# Reading a nanobody interface, substitution by substitution

The starting design is a 115-residue nanobody modelled against 2-amino-4-hydroxy-6-hydroxymethyldihydropteridine pyrophosphokinase, a folate-pathway enzyme from *Bacteroides graminisolvens*. All structures and binding outcomes here are computed, and none has been checked by experiment.

Target sequence: MNTCIICLGSNDGREQNLQLARERLTEIYPSVRFSEAYLTAAEGLQNPSPFLNQVAVVHTRQTAHEVRATLKELEREAGRLPAHKQLEVIKLDADLLQFNDRVLKPADMQRSYVQRGMAQVMTNE

Starting design: QLQLVESGGGLVQAGGSMRLSCAASRNITFFFMGWHRQAPGKQRELVAKIYFSITDYADSVKGRFTISRDNTKNTVYLQMNSLKVEDTAVYYCAATQASWRWDYWGQGTQVTVSS

Numbering runs sequentially along each chain, without an antibody scheme. In the binder's CDR1 loop, Arg26 forms a salt bridge with target Asp101, while Phe30 and Phe32 rest on nonpolar side chains. In CDR2, Tyr51, Phe52 and Ile54 gather around the target helix bearing Gln115. CDR3 reaches the target's strands, placing Trp100 against His59.

Each candidate is compared with the parent sequence, meaning the best design so far.

## 1. Trp100 to Ile

In CDR3, Trp100 lies against target Arg33 and His59. Swapping in Ile is predicted to leave a far weaker binder, and no reliable pose emerges. A short, branched side chain probably cannot replace the broad ring that suits these flat partners. Trp100 stays.

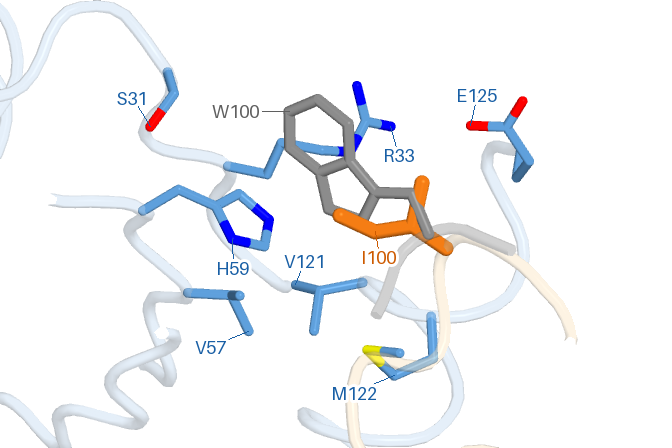
Trp100 to Ile laid onto the parent's pose, with the old side chain gray, the new one orange and target residues, including Arg33 and His59, blue. In every panel, a dashed line is a polar contact in that particular model; the text goes by what most predictions agree on, which may be fewer bonds.

## 2. Ile54 to Ser

Ile54 in CDR2 touches Gln115, Arg116 and Ala119 along the target helix. After the change to Ser, the nanobody is predicted to bind far more loosely. It finds no convincing placement, perhaps because small, polar serine leaves this helix face uncovered. The parent sequence stands.

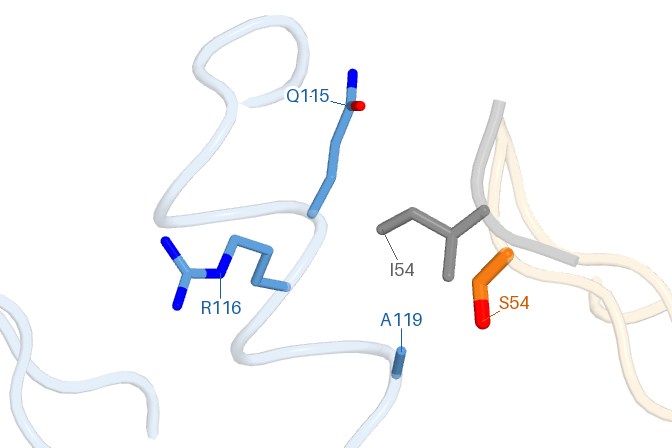
Ile54 to Ser, with target Gln115, Arg116 and Ala119.

## 3. Phe30 to Tyr, Ala98 to Met and Ser99 to Ile

Phe30 in CDR1 contacts target Val103, Pro106 and Met109. In CDR3, Ala98 meets target Thr3, and Ser99 grazes Met122. One would expect this candidate to bind more tightly, and it becomes the parent sequence.

Tyr30 keeps target Val103 and Met109, and Met98 reaches Asn100. Ile99 settles against target Val57 and Met122, its backbone hydrogen-bonding to Thr123. Nearby, Trp100 gains target Thr3, while Gln97 loses its hydrogen bond to Asp101. The added nonpolar packing at 99 plausibly helps, but no single substitution can take the credit.

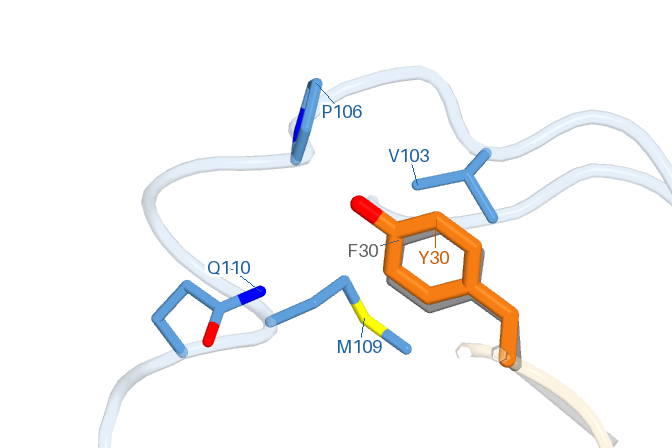
Phe30 to Tyr, with target Val103, Pro106 and Met109.

## 4. Tyr30 to His

The new CDR1 tyrosine sits on target Val103 and Met109. Introduced here, His is a predicted setback for binding, so Tyr30 remains. The same partners stay in reach, and the contacts alone do not explain the loss. A smaller, more polar ring may suit this greasy patch less well.

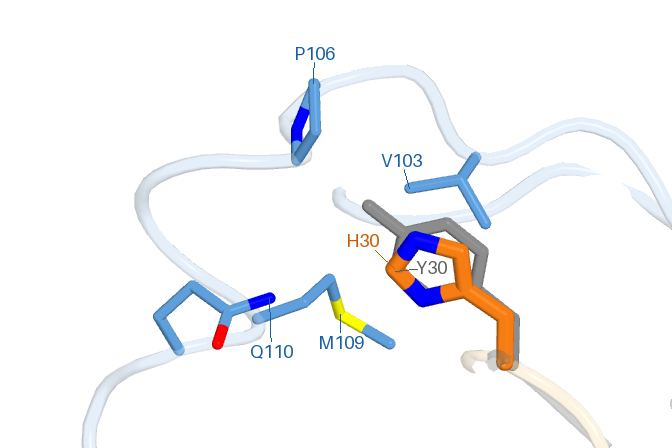
Tyr30 to His, with target Val103, Pro106 and Met109.

## 5. Trp102 to Ser

Trp102 in CDR3 covers target Met122 and hydrogen-bonds to the backbone of Asn124. Swapping in Ser is expected to weaken binding, and the candidate is dropped.

Ser102 makes no lasting contact, and the pose shifts. Binder Met98 picks up target Met122, but Leu46, Thr96 and Ile99 lose target Asn124, Met122 and Val57, respectively. The large ring seems to brace its neighbours.

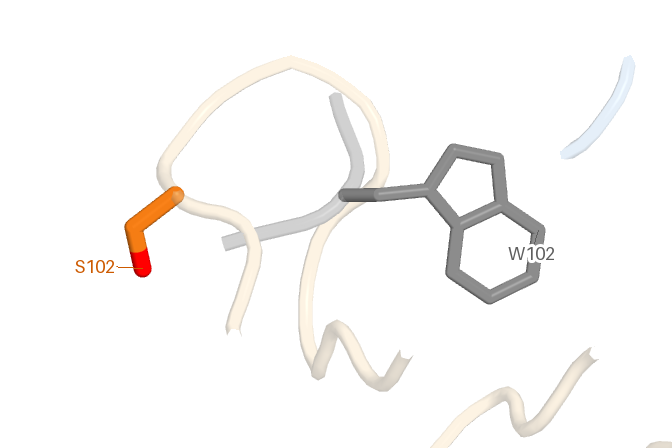
Trp102 to Ser, with the parent laid onto the new pose and no target residue close enough to draw.

## 6. Tyr51 to His

Tyr51 in CDR2 leans on target Gln115 and Met118. With His in its place, the nanobody is expected to bind much more loosely, and its pose becomes uncertain. Histidine may be too small and polar to span these neighbouring helix turns. Tyr51 is kept.

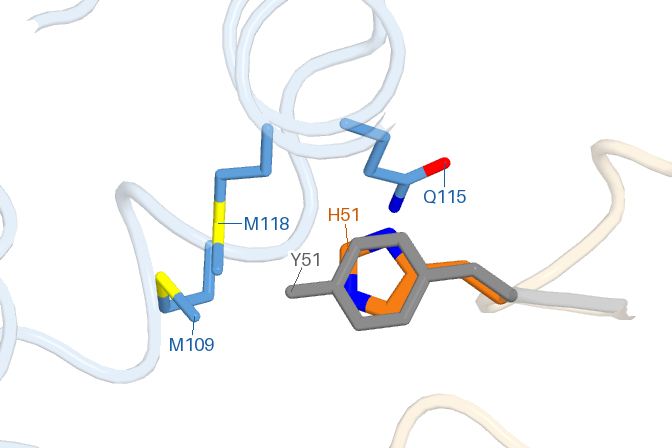
Tyr51 to His, with target Met109, Gln115 and Met118.

## 7. Phe52 to Asn

Next along CDR2, Phe52 rests against target Gln115. One would expect the Asn candidate to bind far more weakly, and it yields no dependable pose. Although glutamine has a polar tip, its methylenes and flat amide can support a ring, which may matter more here than a possible hydrogen bond. Phe52 stays.

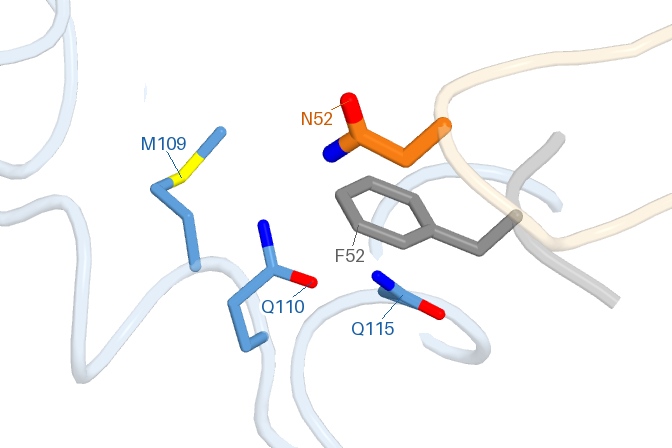
Phe52 to Asn, with target Met109, Gln110 and Gln115.

## 8. Tyr51 to Gln, Phe52 to Thr and Trp102 to His

Both CDR2 rings touch target Gln115, with Tyr51 also on Met118, while Trp102 in CDR3 meets Met122 and Asn124. Together, these substitutions are a large setback for predicted binding. No trustworthy complex forms in the model, probably because so much ring surface disappears at once. None is carried forward.

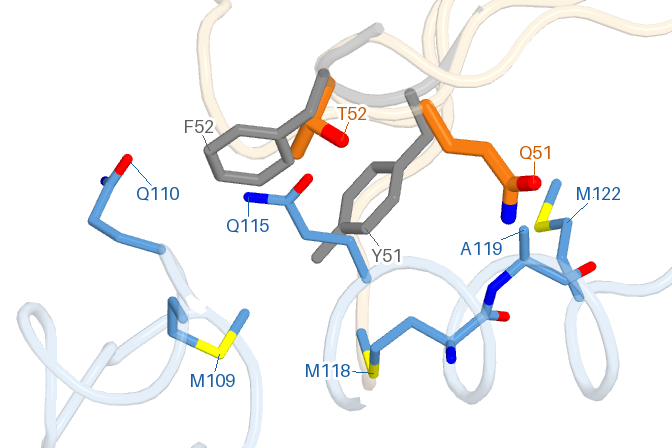
Tyr51 to Gln and Phe52 to Thr laid onto the parent's pose, with target Gln115, Met118 and Met122.

## 9. Tyr30 to Arg, Phe32 to Asn and Ile99 to Ala

In CDR1, Tyr30 contacts target Val103 and Met109, and Phe32 contacts Met118, Ala119 and Met122. Ile99 in CDR3 lies against target Val57 and Met122. Swapping in all three is predicted to leave a much weaker binder, with no settled pose. Adding charge and polarity while removing bulk presumably suits these nonpolar patches poorly, though the effects cannot be separated. The parent sequence is unchanged.

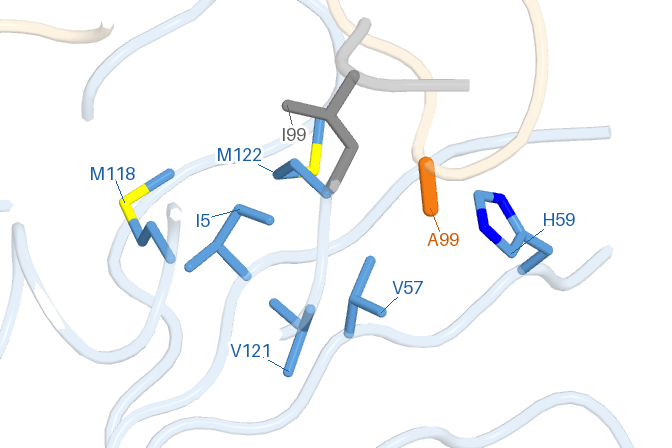
Ile99 to Ala, with target Val57, Val121 and Met122.

## 10. Gln97 to Ser

Gln97 in CDR3 touches target Asp101 and hydrogen-bonds through its backbone to target Gln98. After the change to Ser, the nanobody is predicted to bind tighter, and this becomes the parent sequence. Both contacts persist, so they leave the gain unexplained. A shorter side chain may simply fit more easily.

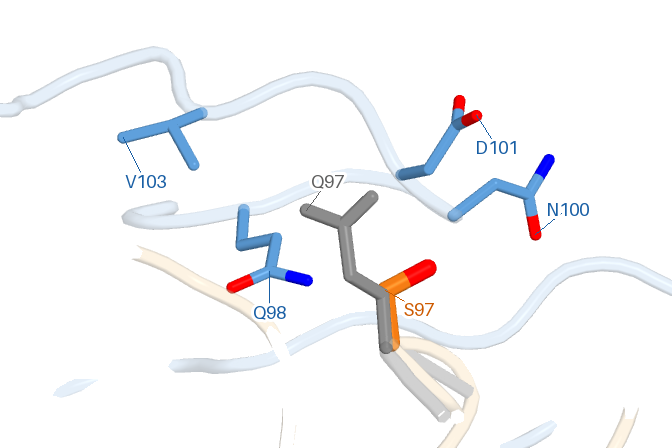
Gln97 to Ser, with target Gln98, Asn100 and Asp101.

## 11. Ile99 to His

Ile99 now nestles among target Val57, Val121 and Met122, with backbone hydrogen bonds to Thr123. One would expect the His candidate to bind more weakly.

His99 only brushes target Thr3 and Met122. Its CDR3 neighbours Met98 and Trp100 gain contacts, but Thr96 and Trp102 lose target Met122, and Lys49 loses a hydrogen bond to Asn124. A polar ring appears ill suited to this hydrophobic cluster. Ile99 stays.

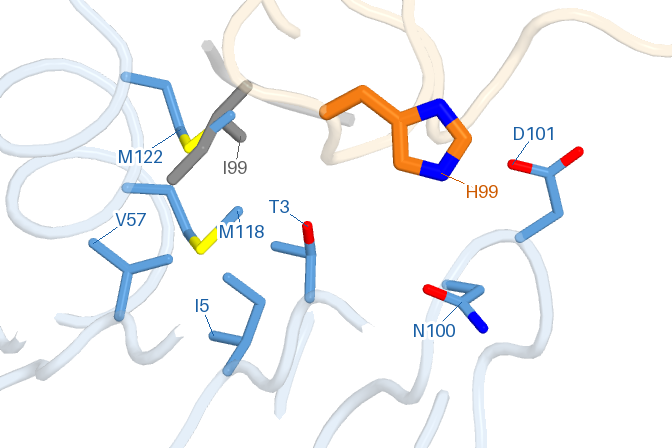
Ile99 to His, with target Thr3, Val57 and Met122.

## 12. Phe32 to Tyr

Phe32 in CDR1 fits against target Met118, Ala119 and Met122. Introduced here, Tyr is a major predicted setback. It gains a hydrogen bond to the backbone of Met118 and keeps both methionines, but loses Ala119. Binder Trp100 also gains contacts, so the size of the loss is hard to explain. The site may be too snug for an extra hydroxyl. Phe32 is retained.

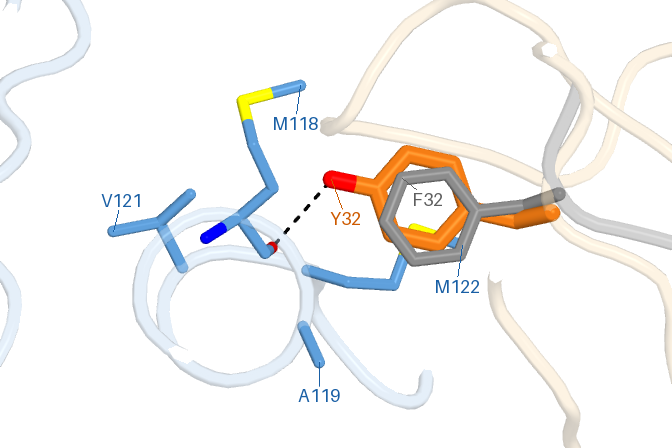
Phe32 to Tyr, with target Met118, Ala119 and Met122.

## 13. Tyr51 to Ser

The CDR2 tyrosine still bridges target Gln115 and Met118. Swapping in Ser is expected to leave a far weaker binder, and no clear pose results. As with His, losing the large ring's coverage of the helix is the likely cause. The parent sequence holds.

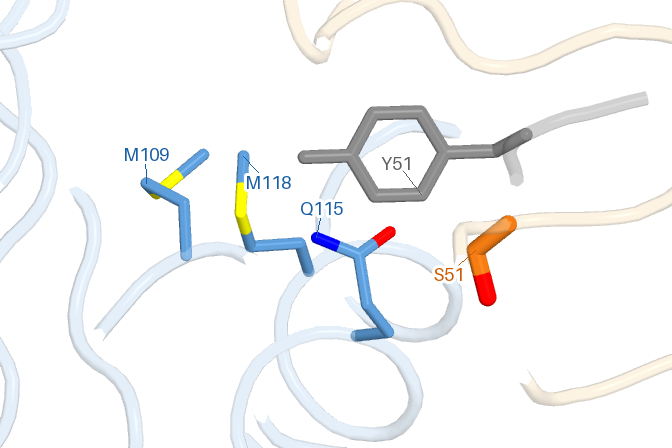
Tyr51 to Ser, with target Met109, Gln115 and Met118.

## 14. Phe52 to Tyr

Phe52 in CDR2 has target Gln115 as its partner. After the change to Tyr, the nanobody is predicted to bind more loosely. The ring still meets Gln115, which may be why the loss is milder than with Asn. The contacts do not reveal why the hydroxyl hurts. Phe52 remains.

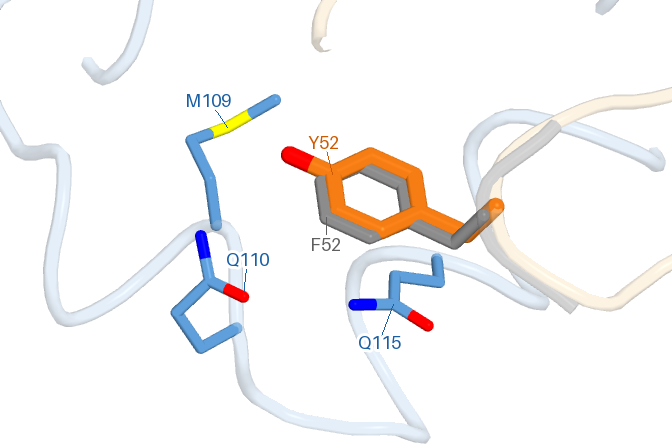
Phe52 to Tyr, with target Met109, Gln110 and Gln115.

## 15. Arg26 to Asn, Phe32 to Met and Trp100 to Phe

In CDR1, Arg26 pairs with target Asp101, and Phe32 covers Met118, Ala119 and Met122. Trp100 in CDR3 touches target His59, its backbone hydrogen-bonding to Thr123. One would expect this candidate to bind more weakly, and it is set aside.

The salt bridge disappears, Met32 keeps only target Met122, and Phe100 meets Arg33 instead. Binder Tyr51 gains target Ala119 and Met122, but Thr96 and Trp102 lose Met122, and Ile99 loses a backbone bond to Thr123. Any of the substitutions could contribute.

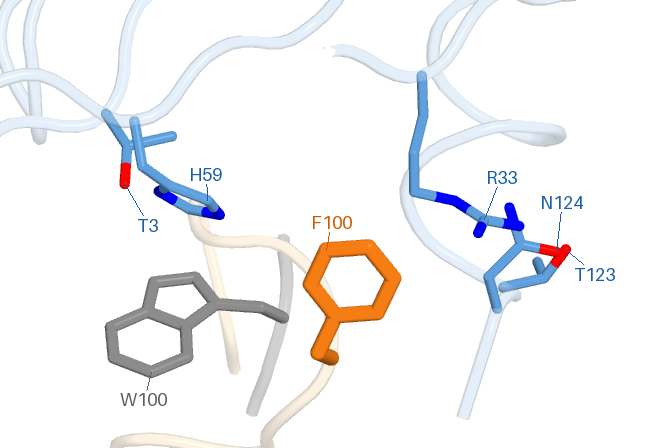
Trp100 to Phe, with target Arg33, His59 and Thr123.

## 16. Met98 to Ala

Met98 in CDR3 touches target Thr3 and Asn100. Reintroduced into this binder, Ala is a predicted improvement and is kept.

Ala98 scarcely reaches Thr3, but binder Phe31, Lys49 and Trp100 gain contacts with target Asp101, Met122 and Val57, respectively. Less bulk may let the surrounding residues settle closer. This suggests that Met98 did not drive the gain in candidate 3, although position 97 has changed since.

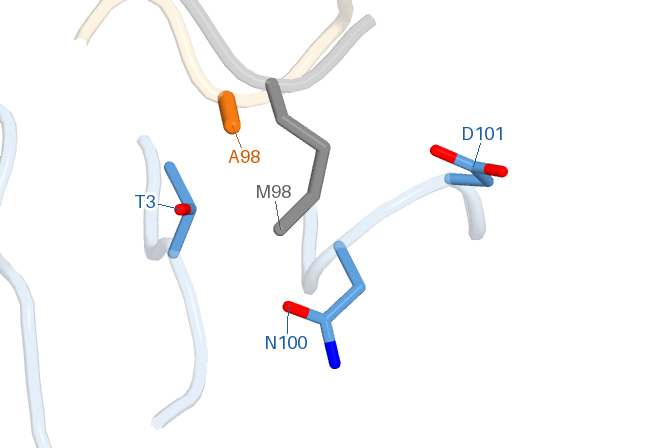
Met98 to Ala, with target Thr3, Asn100 and Asp101.

## What this target wants from a binder

Candidate 16 is the best overall and is predicted to bind far better than the start. It carries Phe30 to Tyr, Gln97 to Ser and Ser99 to Ile.

Final design: QLQLVESGGGLVQAGGSMRLSCAASRNITYFFMGWHRQAPGKQRELVAKIYFSITDYADSVKGRFTISRDNTKNTVYLQMNSLKVEDTAVYYCAATSAIWRWDYWGQGTQVTVSS

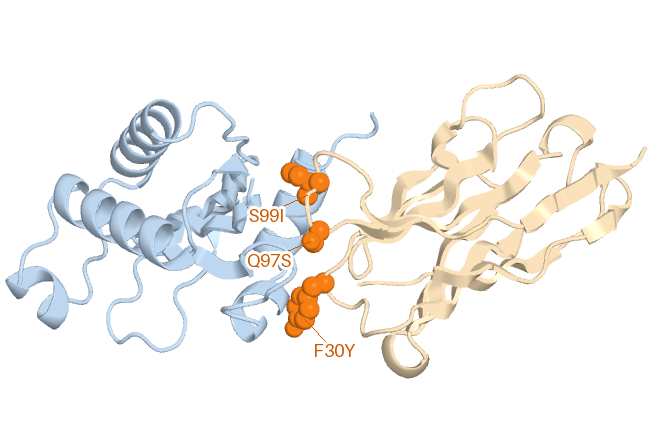
The final complex, with the target pale blue, the binder pale orange and side chains that differ from the start as orange spheres.

The predictions favor broad, mostly nonpolar coverage of the target from Gln115 to Met122, supplied by binder Phe32, Tyr51, Phe52, Ile54 and Trp102. They also favor a branched hydrophobe at 99 against target Val57, Val121 and Met122, a broad tryptophan ring at 100 beside Arg33 and His59, and Tyr over His at 30 against Val103 and Met109. At binder positions 97 and 98, the small side chains of Ser and Ala fare better.

They argue against shrinking the main packing residues or making them more polar, and against adding a hydroxyl to Phe52 or especially Phe32, where even a new hydrogen bond accompanies much weaker predicted binding.